# Fitting a nanobody to a four helix bundle

The starting design is a 120-residue nanobody lying against the helices of a four helix bundle protein from Bacteroidota. Its structures and binding effects, like those of every variant here, are computational predictions, with no experimental measurements behind them.

Target sequence: MATIQSFEDLKVWQKSRILCNEIFDLITTGKFSKDFALVDQINKSSGSVMDNIAEGFGRMGNKEFINFLTYTYGSALECKSQLYRALDRKYMSKEKSEELFDLIEEIKKMTNALISYLGHSDLKGQKFKVRDNKKG

Starting nanobody: QVQLQESGGGLVQAGGSLRLSCAASGSDVSSLDIDWDRQAPGKQRELVATILPSGYKYYADSVKGRFTISRDNAKNTVYLQMNSLKPEDTAVYYCNAGPGPVFIFLGGYWGQGTQVTVSS

Here is the predicted structure of the unmutated complex.
Amino acid sequence: MATIQSFEDLKVWQKSRILCNEIFDLITTGKFSKDFALVDQINKSSGSVMDNIAEGFGRMGNKEFINFLTYTYGSALECKSQLYRALDRKYMSKEKSEELFDLIEEIKKMTNALISYLGHSDLKGQKFKVRDNKKG
Amino acid sequence: QVQLQESGGGLVQAGGSLRLSCAASGSDVSSLDIDWDRQAPGKQRELVATILPSGYKYYADSVKGRFTISRDNAKNTVYLQMNSLKPEDTAVYYCNAGPGPVFIFLGGYWGQGTQVTVSS
């Protein structure tokens, strides 16, 4: 069984990285690239999805991690709202929007599942699991 | 309960091709987020390719243009076609589905893996 030793091992982080790359491709081409205000907003919100997972993972304790994961969830919603604006402004096809919405929904589901898992461990008085050290 | 079984690994010379299969039972592959991951000895597990229910596909930079993920709903199977194989592709390849009902850090249901060995 694989052991989680770094935030790069987390599926939710990996999918968030994919989202960030997709957003970058959208905001650097075509009419979207010229809407500087929306470009700035969505670049920040999509980056926050990814970065809050990594920061929360690096903190000691499940409660701290949960706090950062709630920021990830909020940023995913913000990014989705901004994509609706991009769709309405005709910056991407309807098909592309459906793909990105699907990816965001997957990220939201994973984030909620992780929050629930971490919260359940705290409520039962279980210790925060010590991450295994790599053995040489 | 979703179960996944990988097959199609083996020994192949550099430049060759292999097709990996991930057969699912307990759920339709058309409704699952299916990933192929790989892990070489002494290395971290890495995401290789993704296919989402919508048909969205992702490939890691190291395999882009050489690997193709696809889904056959009639056979309830996801494939990874691996072309132009390099020694660096040597690893155990895992298919996995997520999120599942027991979602933790690893992201859902996992198969047992299939070994791919690429000789120089």

Residues are numbered sequentially along each chain, without an antibody numbering scheme. The binder's Asp33, Asp35 and Asp37 form salt bridges with the target's Lys11 and Lys15. CDR2 spans the target's Ile18, Glu22, Glu99, Asp102 and Leu103, while Phe105 in CDR3 rests against the target's Ile4, Leu10 and Leu114. Each design is made from, and compared with, the best one so far, called the parent sequence.

## The CDR2 and CDR3 loops

What does P53R do in CDR2? It is predicted to weaken binding greatly. The binder's Pro53 only grazes the target's Asp102, and with arginine there is no reliable docked arrangement. Although a positive charge might seem to suit this acidic area, the loop may depend on proline's compact, rigid ring.

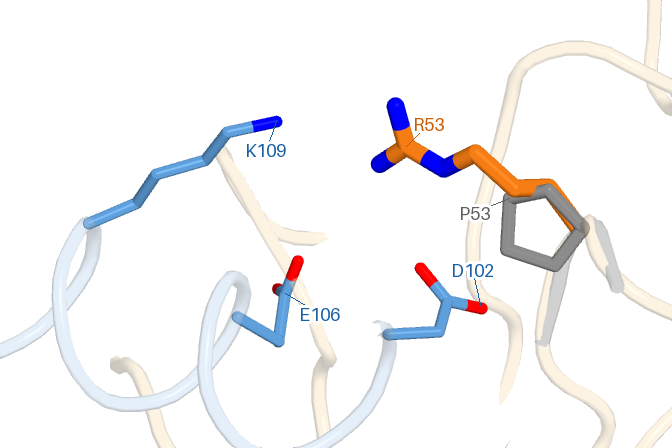
P53R laid onto the parent's pose, with the old side chain in gray, the new one in orange and the target's Asp102, Glu106 and Lys109 in blue. Only one of the repeated predictions is pictured each time, with dashes for its possible hydrogen bonds; the discussion ignores those that don't recur across predictions.

How do Y56S in CDR2 and L106N in CDR3 fare together? The pair is predicted to bind better, and becomes the parent sequence. The binder's Tyr56 packs against the target's Ile18, Glu22 and Glu99 and hydrogen bonds to Glu22, whereas Ser56 bonds to Asp102. Binder position 106 makes only glancing contact with either side chain.

The nanobody also shifts. Its Leu47 reaches the target's Ile18, its Leu52 trades Leu103 for Glu106, and its Tyr58 bonds to the backbone of Glu99, while its Ser54 loses some contact with Asp102. The smaller serine may permit this new seating, but neither mutation is tested alone.

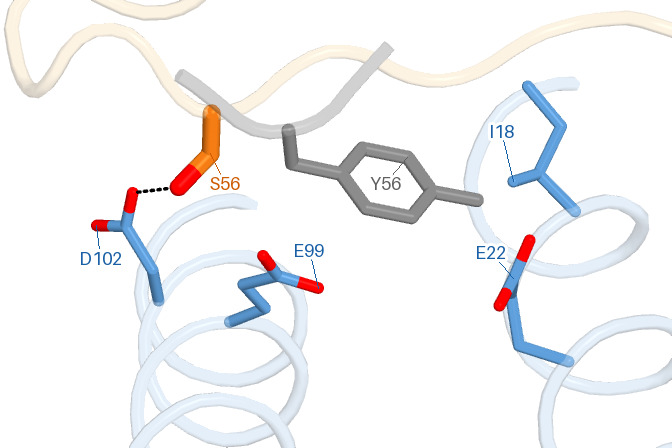
Y56S with the target's Ile18, Glu22, Glu99 and Asp102.

What about I104P in CDR3? Predicted binding is essentially unchanged, so the parent keeps isoleucine. The binder's Ile104 lies against the target's Leu114, while proline meets Ala113 and Tyr117, and the binder's Pro101 loses touch with Ala113. One set of nonpolar contacts seems to stand in for another.

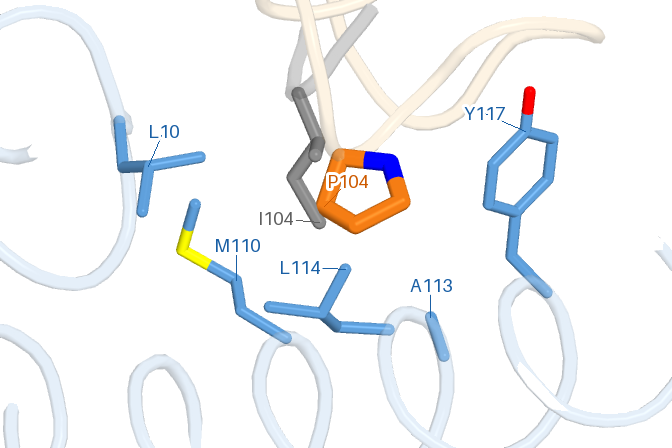
I104P with the target's Ala113, Leu114 and Tyr117.

## CDR2 across the helices

What happens with T50K? This mutation is expected to hurt badly. The binder's Thr50 just brushes the target's Lys15, and the lysine variant has no dependable pose. A long, positive side chain probably crowds Lys15 and repels it.

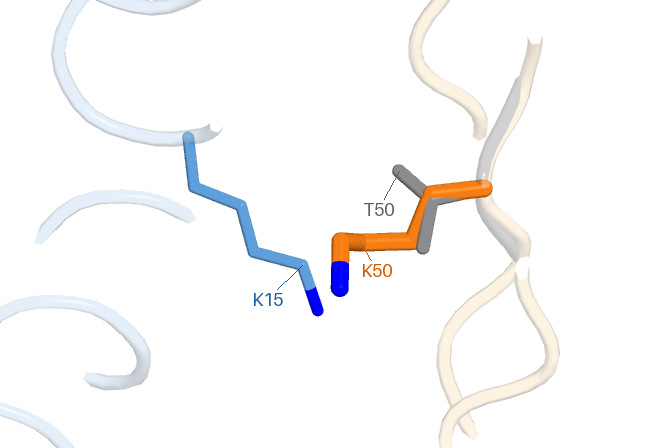
T50K laid onto the parent's pose, beside the target's Lys15.

How does L52K compare with the parent? It is predicted to bind far worse. The binder's Leu52 rests on the target's Asp102 and Glu106, yet lysine yields no convincing complex. Leucine may be valued for its fit against the carbon portions of those side chains, which an opposite charge would not guarantee.

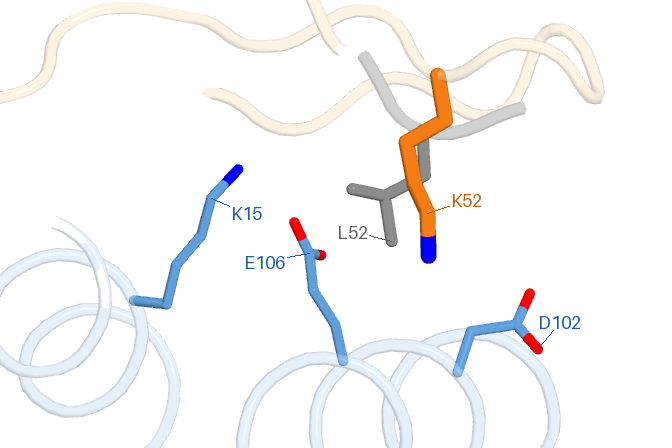
L52K with the target's Lys15, Asp102 and Glu106.

And Y58Q? A large loss of binding is predicted. The binder's Tyr58 covers the target's Ile18 and Leu103 and hydrogen bonds to the backbone of Glu99. With glutamine, the docking becomes uncertain. Glutamine can form hydrogen bonds too, so the broad aromatic ring is the likelier thing missing.

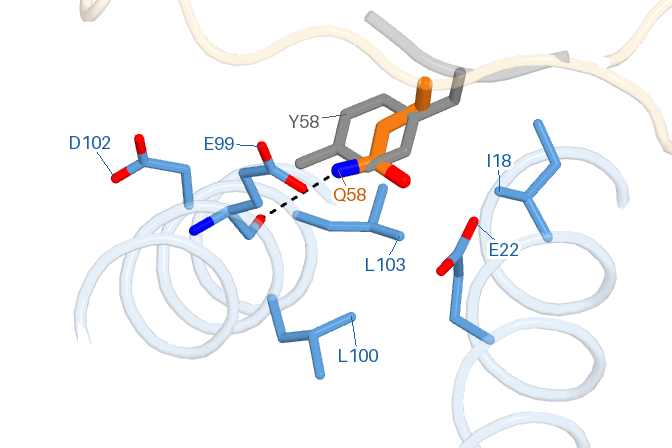
Y58Q with the target's Ile18, Glu22, Glu99 and Leu103.

What comes of pairing L52P with G100D in CDR3? The design is predicted to bind much worse, and has no trustworthy pose. In the parent, the binder's Leu52 lies on the target's Asp102 and Glu106, while its Gly100 has no lasting contact. Proline could distort CDR2, or aspartate could disturb CDR3, but their effects cannot be separated.

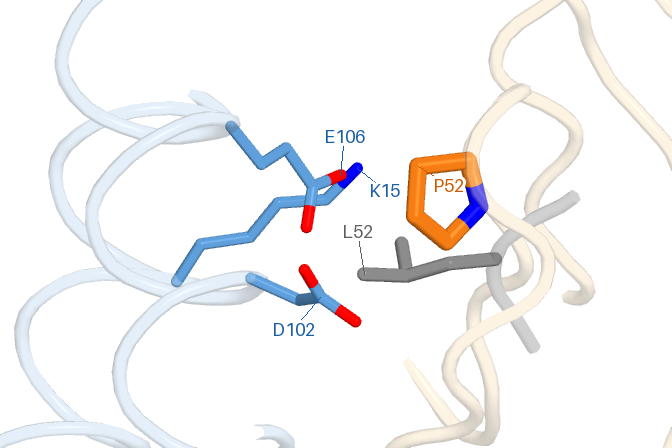
L52P with the target's Lys15, Asp102 and Glu106.

How about Y58R with I104V? Together they are expected to hurt severely, and no clear binding arrangement emerges. The mutations replace the binder's ring over the target's Ile18 and Leu103 and shorten the side chain that meets Leu114. The earlier glutamine result makes losing the ring a plausible cause, though valine may contribute.

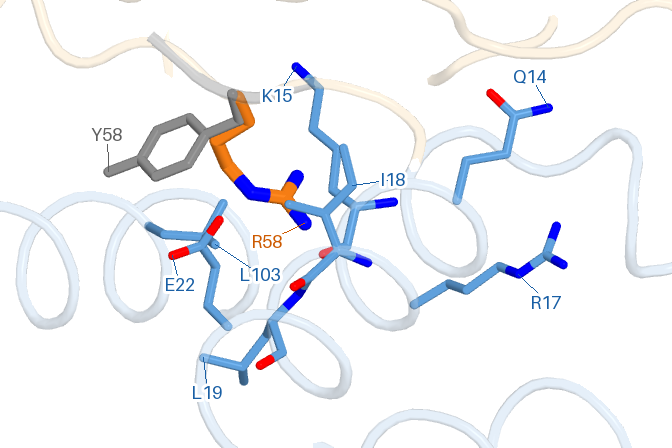
Y58R laid onto the parent's pose, with the target's Lys15, Ile18, Glu22 and Leu103.

## Around the target's Lys11 and Lys15

What is the effect of D33Q in CDR1? It is predicted to weaken binding sharply. The binder's Asp33 forms a salt bridge with the target's Lys15, but also sits against the like-charged Glu106. Glutamine removes that repulsion and keeps a hydrogen bond to Lys15, while the binder's Pro101 slips off Ala113. The salt bridge appears to be worth more than the repulsion costs.

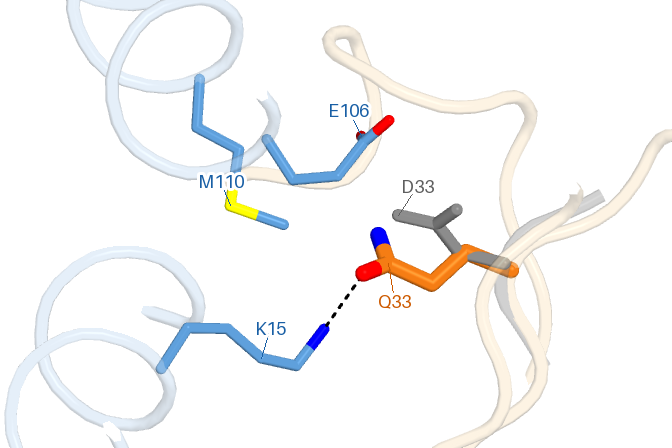
D33Q with the target's Lys15, Glu106 and Met110.

How does T50L fare? It is predicted to bind worse. Leucine packs against the target's Lys15 more fully than threonine does, and the binder's Tyr58 adds contact with Glu99, so the contacts alone do not explain the loss. Taken with T50K, it suggests that a small polar residue suits the space beside Lys15.

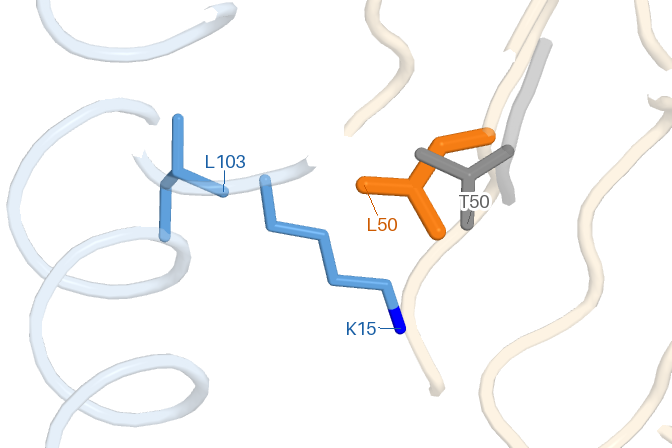
T50L with the target's Lys15 and Leu103.

What does F105S do in CDR3? The mutation is expected to hurt. In the parent, the binder's Phe105 nestles against the target's Leu114, Tyr117 and Phe128. Ser105 instead hydrogen bonds to the backbone of the target's Asp9, through both its side chain and its own backbone. Those bonds apparently cannot repay the lost hydrophobic packing.

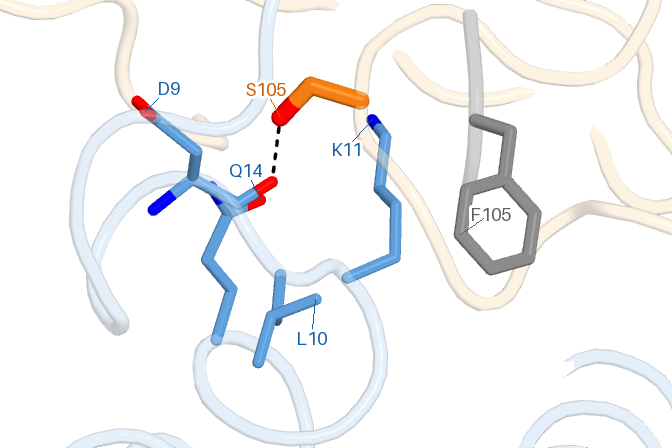
F105S with the target's Asp9, Leu10, Lys11 and Gln14, the parent laid onto the new pose.

And D35L, back in CDR1? Binding is predicted to be far weaker. The binder's Asp35 forms salt bridges with both of the target's lysines, Lys11 and Lys15, and the leucine variant cannot be placed with confidence. A greasy side chain here probably leaves both charges short of a partner.

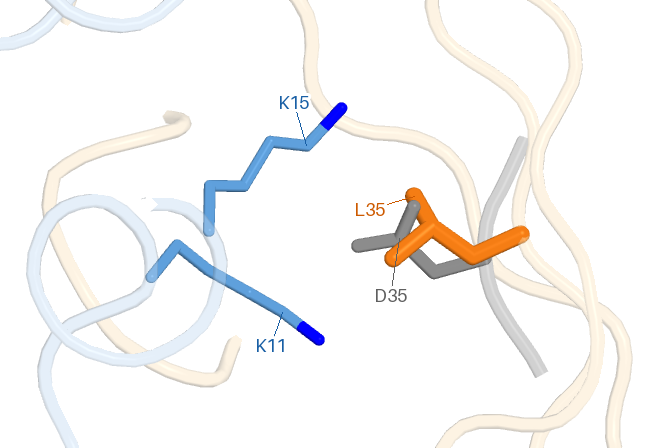
D35L with the target's Lys11 and Lys15.

## CDR3 and the patch around the target's Ile18

What follows from G100Y alone? It is predicted to strengthen binding, and joins the parent sequence. Neither glycine nor tyrosine holds a consistent target contact in this comparison, and the binder's Pro101 loses its contact with the target's Ala113. The contacts leave the gain unexplained, though replacing a flexible glycine might restrain the loop.

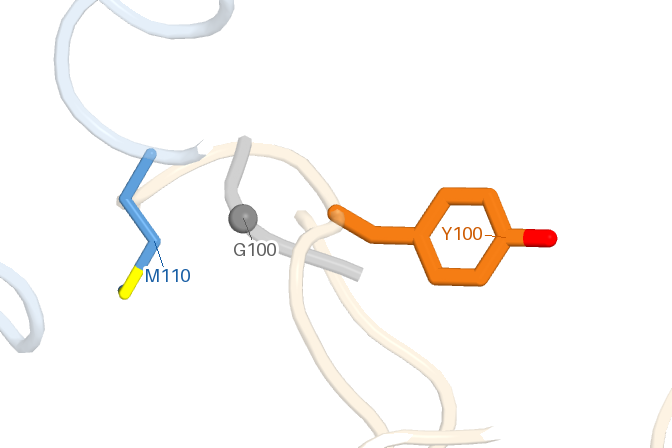
G100Y near the target's Met110.

How does F105N do in this parent? It is predicted to bind worse. Here the binder's Phe105 has no persistent contact, and asparagine only skims the target's Lys11. The nanobody shifts, bringing its Phe103 onto the target's Leu114. The cause is unclear, but both small polar replacements at position 105 do worse than the aromatic ring.

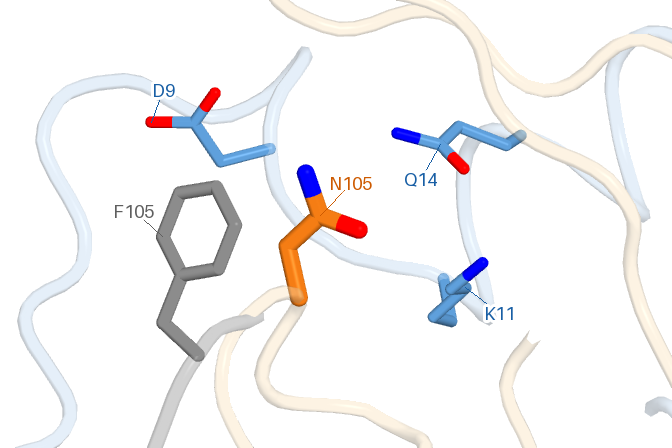
F105N with the target's Asp9, Lys11 and Gln14, the parent laid onto the new pose.

What about Y58F in CDR2? It is expected to help, and is carried forward. Removing the binder's hydroxyl gives up the hydrogen bond to the backbone of the target's Glu99. The ring stays on Ile18 and Leu103 and now also packs against Glu22 and Glu99. This fits the idea that the ring matters more here than hydrogen bonding.

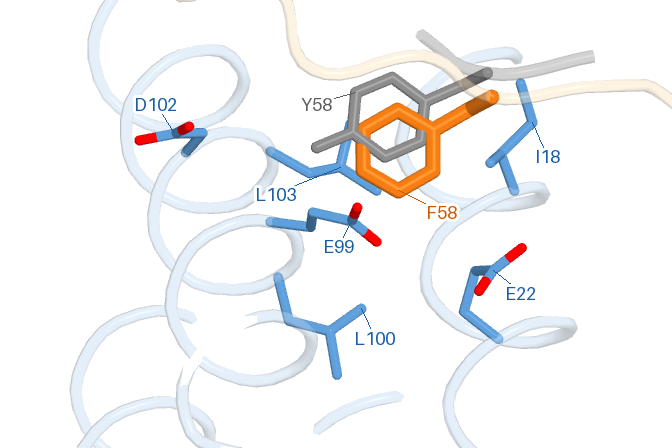
Y58F with the target's Ile18, Glu22, Glu99 and Leu103.

## The interface as a whole

The best design carries Y56S, Y58F, G100Y and L106N. It is predicted to bind far better than the starting nanobody, with a confidently modelled interface.

Final nanobody: QVQLQESGGGLVQAGGSLRLSCAASGSDVSSLDIDWDRQAPGKQRELVATILPSGSKFYADSVKGRFTISRDNAKNTVYLQMNSLKPEDTAVYYCNAGPYPVFIFNGGYWGQGTQVTVSS

In this complex, the binder's Tyr100 does engage the target, hydrogen bonding to Glu106 and packing on Met110 and Ala113. The binder's Phe105 sits among the target's Ile4, Leu10, Leu114, Tyr117 and Phe128, and the framework's Lys64 forms salt bridges with the target's Glu22 and Asp25.

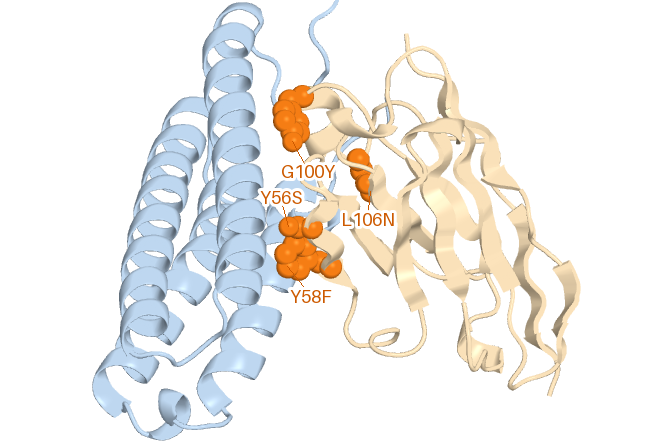
The final complex, with the target in pale blue, the binder in pale orange and the mutated side chains as orange spheres.

The predictions favor a binder that meets the target's Lys11 and Lys15 with aspartates at positions 33 and 35, accompanied by the untested Asp37 and a small, polar Thr50. They favor aromatic rings at binder positions 58, 100 and 105, with phenylalanine the best tried at 58, over the target's Ile18 and Leu103. Near the target's Asp102, they favor keeping the binder's Pro53 and Leu52. Ser56 also fits there, though it arrives only alongside Asn106, and position 104 accepts isoleucine or proline.

They argue against neutralizing Asp33 or Asp35, enlarging Thr50, or exchanging the rings at 58 and 105 for polar side chains. And although CDR2 faces several acidic residues, every design that adds a positive charge to it is predicted to bind far worse.